User: The target is a SnoaL-like domain-containing protein from Pseudomonadota: MSMDTDPIRRFLHTQAACWNAGDKAGFLSAYREAAPAGLTIEYVGQPASDGWPVLDAMWARQNAAIAIEEVALIVNGNEAACHNRNLVRGTERAIETIELYRFDSEGRLAVRYFIARP

The starting nanobody, numbered sequentially, is: EVQLLESGGGEVQPGGSLRLSCAASGFTVSKNLMSWYRQAPGKQREWVSTIEEDGKINYAESVKGRFTISRDNAKNTLYLQMSSLRAEDTAVYYCAKNPPEDEGYYYLDFAYWGQGTLVTVKP

The two are predicted to dock like this:
Amino acid sequence: MSMDTDPIRRFLHTQAACWNAGDKAGFLSAYREAAPAGLTIEYVGQPASDGWPVLDAMWARQNAAIAIEEVALIVNGNEAACHNRNLVRGTERAIETIELYRFDSEGRLAVRYFIARP
Amino acid sequence: EVQLLESGGGEVQPGGSLRLSCAASGFTVSKNLMSWYRQAPGKQREWVSTIEEDGKINYAESVKGRFTISRDNAKNTLYLQMSSLRAEDTAVYYCAKNPPEDEGYYYLDFAYWGQGTLVTVKP
């Protein structure tokens, strides 16, 4: 069975591929398709907030500096957990994240980022 | 507070040279990973060069051999010496502190950018 037949896997792979390619329109479109009823984003340790301004800020501040490498992705029902290495361009450094994605029946997506501390 | 102030941009003929400067305050340049980026009109911002705390240097393939990154620790300033400039090098050049100085690399203050300095290479 192809991994591309799972809508959650397809979304996660698409948004990361768009990020790495510098395709902001494709990146945002992937999130709009995944979260037609709303998006929230939480950096664990800070309050969750409206995800759309967060994605715009994330792109503006980080897209040029960071490339995403997926280490592992587990999808179970309407939730996914992804371990990414977030590579700092021009170096051998990576920032490790665990990212939790929860889709509800109303078309909302909640994202939580756990970021490894040095 | 962290500030990055780029300067040294201007108009130059093809084959010419410019030296960009980035005066930093609120942190020590030599204790941080520092980078140059550029953004041509209508294009995404792209990485140009990085100097790490230990002095390790890397360049984007498109500028290798033509651009030189350096720093002056006494002046707390990052430099980009650009030579053999081409029309394709026309862009706003940004200095960046990358990654952030402390924890939480993905927080909103993850990377600090200057306001940019425009380099125009005439056709």

Expert: All structures and binding effects here are computed, and none has been tested experimentally.

User: What does L33V+N58G do in the binder?

Expert: L33 in CDR1 rests against target V88, T91 and R93, while N58 in CDR2 hydrogen-bonds to the target's G90 backbone. The variant is computed to be unfavorable, so the starting sequence remains the working design. No reliable binding pose emerges, leaving the cause uncertain.

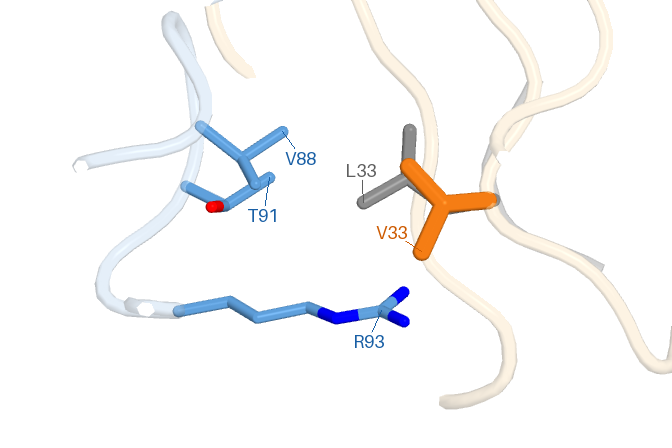
L33V is shown by target V88, T91 and R93, with the old side chain gray, the new orange and target residues blue. Here and below, any dashes link polar atoms that lie close in one sampled model; the text counts only contacts that most of the models share.

User: What about Y107V in CDR3?

Expert: Y107 lies against target Y43. The substitution is computed to be neutral and is not kept. Valine meets target I115 instead, perhaps trading one hydrophobic contact for another.

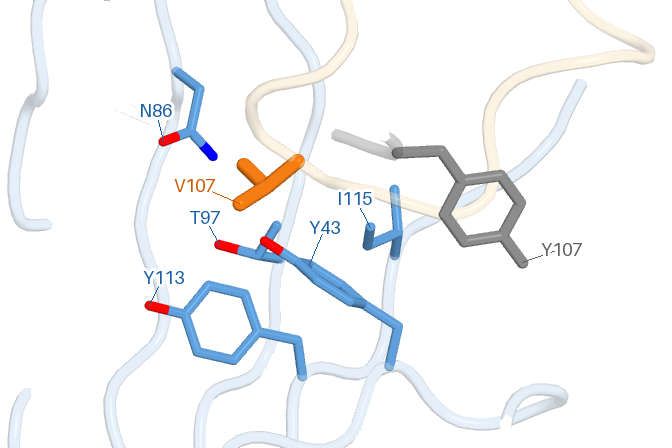
Y107V is shown with target Y43, Y113 and I115.

User: And N58A alone?

Expert: This removes the side chain that bonds to target G90. The computed effect is neutral, and N58 stays. Alanine still touches G90, while binder L108 loses its backbone bond to target R61, suggesting neither hydrogen bond is essential.

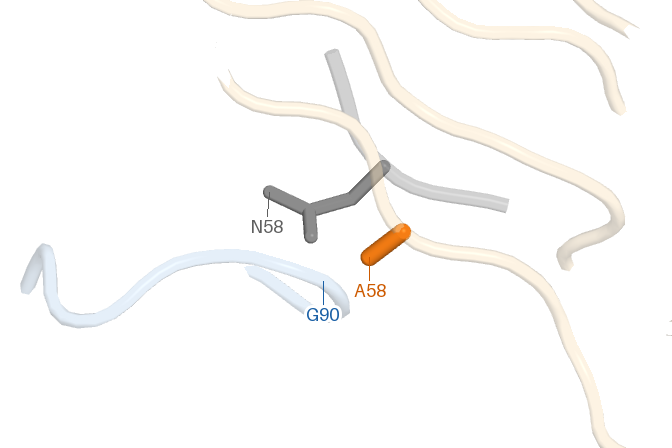
N58A appears beside target G90.

User: How does E53Y+Y106F fare?

Expert: E53 in CDR2 forms a salt bridge with target R93, and Y106 in CDR3 contacts target Y43, I95 and I115. The pair is computed to make little difference and is set aside. Y53 hydrogen-bonds to R93 and F106 moves to target Q46, which may offset the losses.

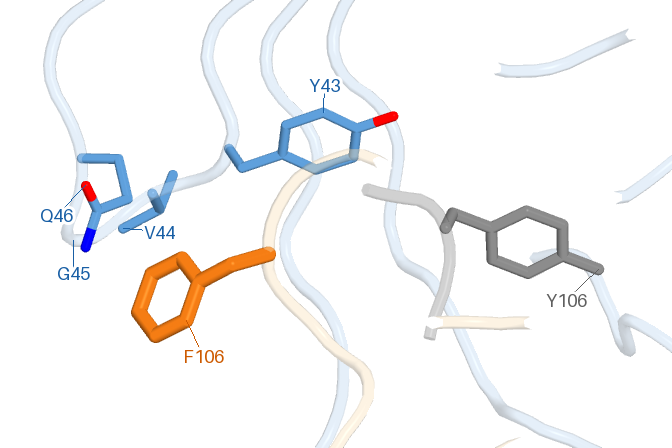
Y106F is shown with target Y43 through Q46.

User: What happens with E103L+D109S in CDR3?

Expert: E103 grazes target R117, and D109 pairs with the positive charge of target R61. The variant is computed to be neutral and is not adopted. The pose shifts: L103 has no stable partner, S109 brushes target R61 and Q62, and binder L108 loses its bond to R61. The salt bridge appears dispensable.

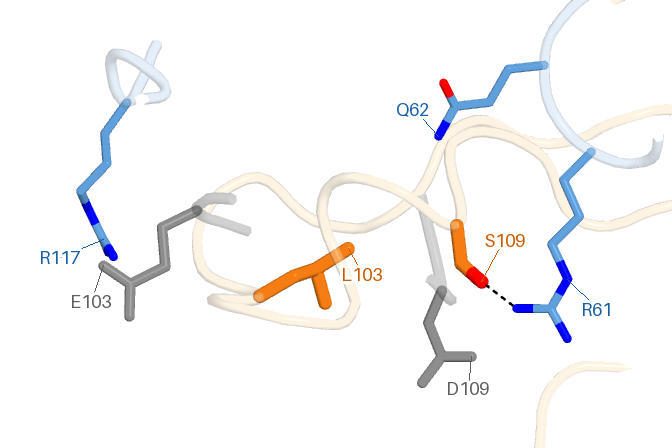
E103L+D109S appears with target R61, Q62 and R117.

User: And N98F, also in CDR3?

Expert: N98 only skims target A65 and V88. This substitution is computed to be favorable and enters the working design. Phenylalanine settles against both, probably because its ring covers this nonpolar patch better than a small polar amide. Binder E101 also gains contact with target R93, and Y106 touches and hydrogen-bonds to target R117.

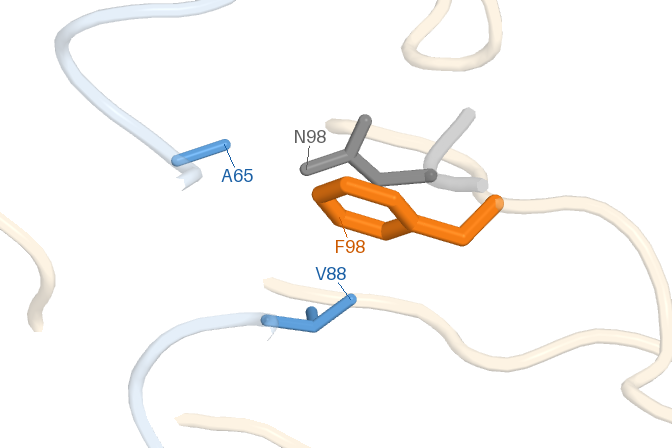
N98F is shown by target A65 and V88.

User: What does F98W+Y106G do?

Expert: F98 covers that patch, while Y106 bonds to target R117 and leans on R117 and P118. Changing both is computed to be unfavorable, so neither substitution stays. W98 still reaches A65 and V88, but G106 scarcely meets target Q46 and I115, and binder E101 leaves target R93. Losing the tyrosine ring may be the cost, though tryptophan's bulk could contribute.

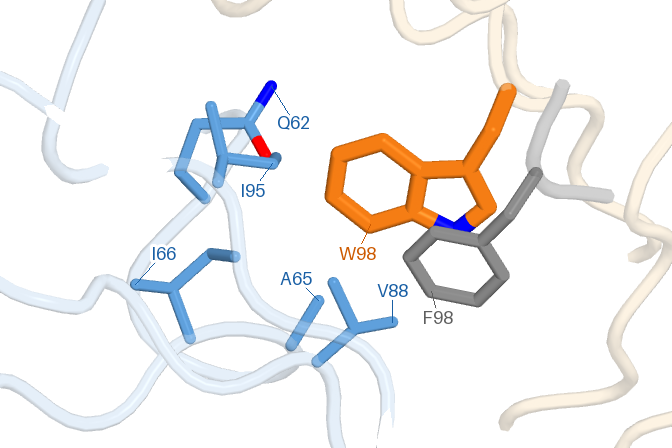
F98W appears among target Q62, A65, I66, V88 and I95.

User: How about L108Y+D109I?

Expert: L108 now contacts target T97, Y113 and I115, with a backbone bond to Q62, and D109 holds its salt bridge to target R61. The computed result is neutral, leaving the working design unchanged. Y108 meets target Y43, and I109 has no lasting contact. New packing of binder T50 and N58 against target G90 may compensate.

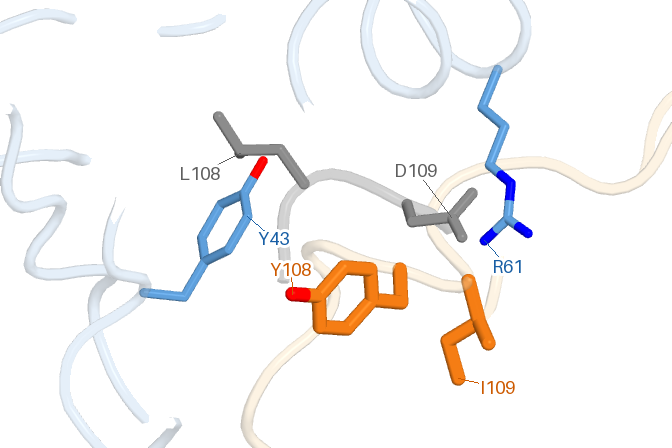
L108Y+D109I is shown with target Y43 and R61.

User: And P100G+Y107N in the same loop?

Expert: P100 brushes target R93, while Y107 touches target Y43 and Q46, hydrogen-bonding to the latter. This pair is computed to be neutral and is dropped. G100 makes no consistent contact, and N107 retains Y43. Binder Y106 loses its bond to target R117 as Y105 gains target I115, possibly an even exchange.

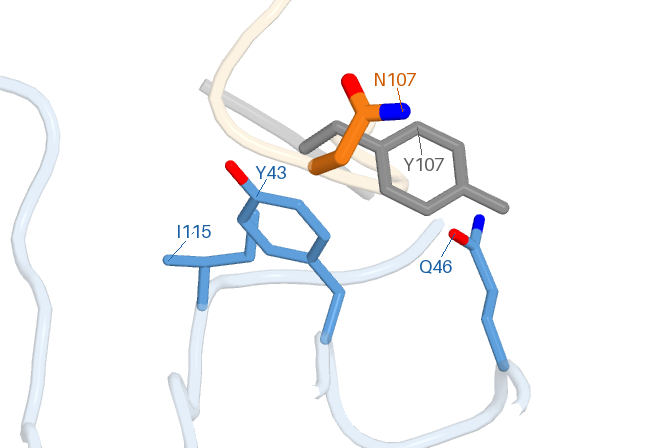
Y107N appears with target Y43, Q46 and I115.

User: What comes of Y106F+L108P?

Expert: Y106 engages target R117 and P118, and L108 engages target Q62, T97, Y113 and I115. Computed to be favorable, this variant becomes the working design. F106 nestles against target Q62, I95 and I115, and P108 against Y43. Binder Q44 gains target G22, though F98 loses target V88. Proline may restrain the loop in a useful shape, but its effect is not isolated.

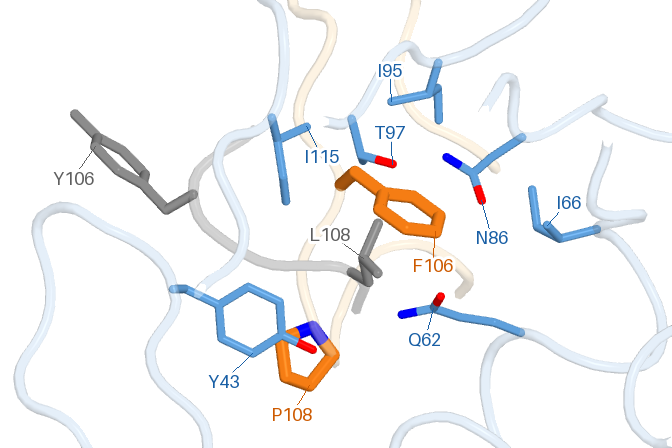
Y106F+L108P is shown with target Y43, Q62, I95 and I115.

User: What about F106M+A111E?

Expert: F106 has those three contacts, and the backbone of A111 in CDR3 bonds to target R61. The combination is computed to be unfavorable and is discarded. M106 turns to target Q46, and E111 only skims target R61, Q62 and A65. Despite gains elsewhere, binder F110 loses target I66 and I95, and W113 its bond to R61, so disturbed neighboring contacts may be responsible.

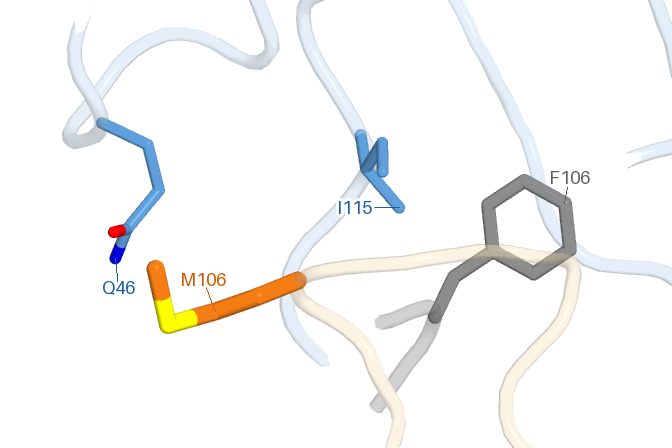
F106M appears by target Q46 and I115.

User: How does E101D+F110L do?

Expert: In CDR3, E101 touches target R93, and F110 sits against target Q62, I66 and I95. The computed effect is unfavorable, so both original residues stay. D101 adds a salt bridge to R93, but L110 merely grazes Q62. The charge pair probably cannot replace the aromatic ring's packing.

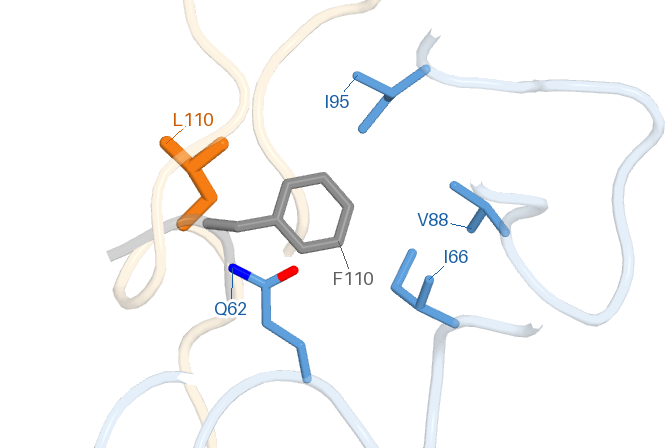
F110L is shown with target Q62, I66, V88 and I95.

User: And F106Y+A111P?

Expert: F106 still contacts target Q62, I95 and I115, and A111 bonds to target R61. Together the substitutions are computed to be favorable and are carried forward. Y106 regains its packing and hydrogen bond with target R117. P111 keeps the backbone bond and fits against target R61, Q62 and A65. Binder F98 recovers target V88, and F110's backbone bonds to Q62. The restored hydroxyl and a stiffer loop may both help.

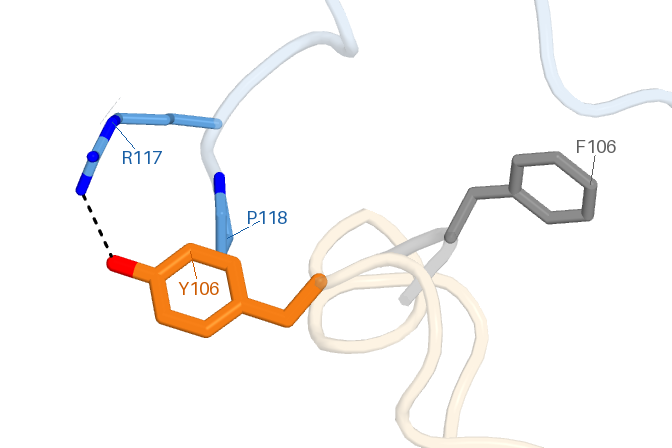
F106Y appears beside target R117 and P118.

User: What does L33I+P111L do?

Expert: L33 now touches target R93, while P111 sits on the target helix at R61, Q62 and A65. The variant is computed to be strongly unfavorable, and the working design stands. I33 contacts target T91 and R93, but L111 keeps only A65 and loses the backbone bond. Losing proline's fit is a plausible cause, although L33I may share the blame.

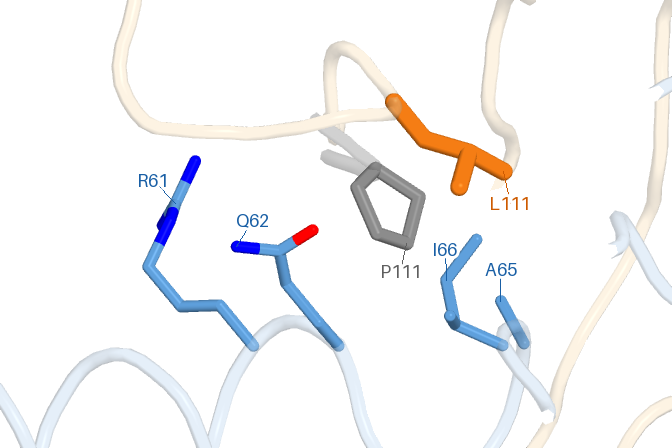
P111L is shown with target R61, Q62, A65 and I66.

User: And D109P?

Expert: D109 now only brushes target R61. Proline here is computed to be strongly unfavorable and is not kept. P109 reaches target I95, and binder F110 gains R61 but loses its backbone bond to target Q62. Binder Y106 and Y107 lose packing on target R117 and Q62, respectively. Since earlier variants tolerate serine and isoleucine here, proline's backbone restriction beside P108 probably distorts the loop.

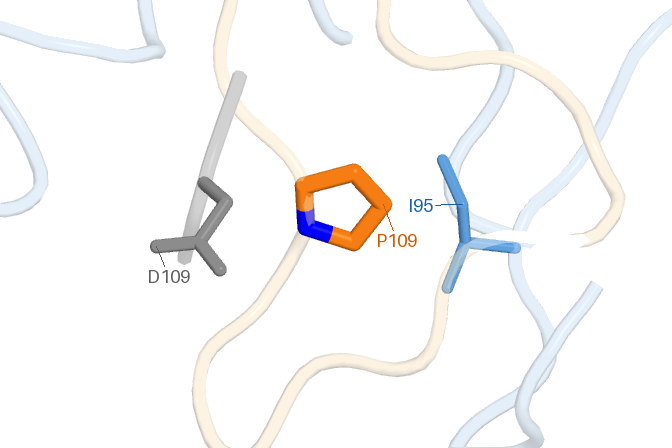
D109P appears beside target I95.

User: Which design is best overall?

Expert: The one carrying N98F+L108P+A111P, with Y106 restored. It is computed to be far more favorable than the start, with a confidently modeled interface: EVQLLESGGGEVQPGGSLRLSCAASGFTVSKNLMSWYRQAPGKQREWVSTIEEDGKINYAESVKGRFTISRDNAKNTLYLQMSSLRAEDTAVYYCAKFPPEDEGYYYPDFPYWGQGTLVTVKP

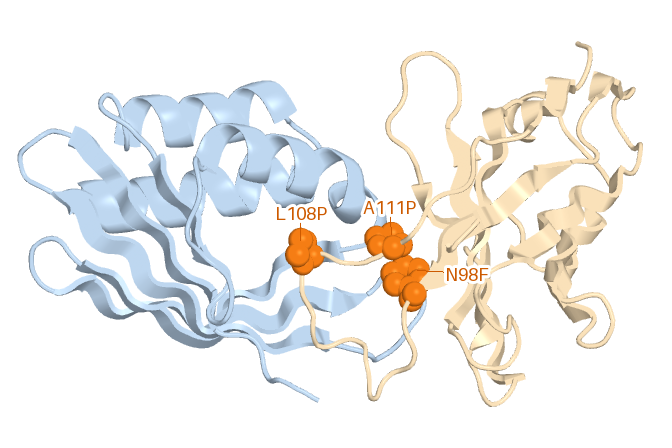
The final complex shows the target in pale blue and the binder in pale orange, with substituted side chains as orange spheres.

User: What does this target want from a binder?

Expert: The predictions favor CDR3 rings on nonpolar surfaces: F98 on target A65 and V88, and F110 on target I66 and I95. They also favor proline at 108 against target Y43 and at 111 against the R61 to A65 helix, each introduced alongside an aromatic exchange at 106.

Around these, binder E52 and E53 pair with target R93, framework Y37, R45 and W113 meet target A64, and W47 covers target R89 and G90, though these contacts are largely unprobed. Binder positions 58, 107 and 109 tolerate some change. The predictions argue against proline at 109 and, from paired substitutions, against removing the aromatic ring at 106 or 110 or replacing P111 with leucine.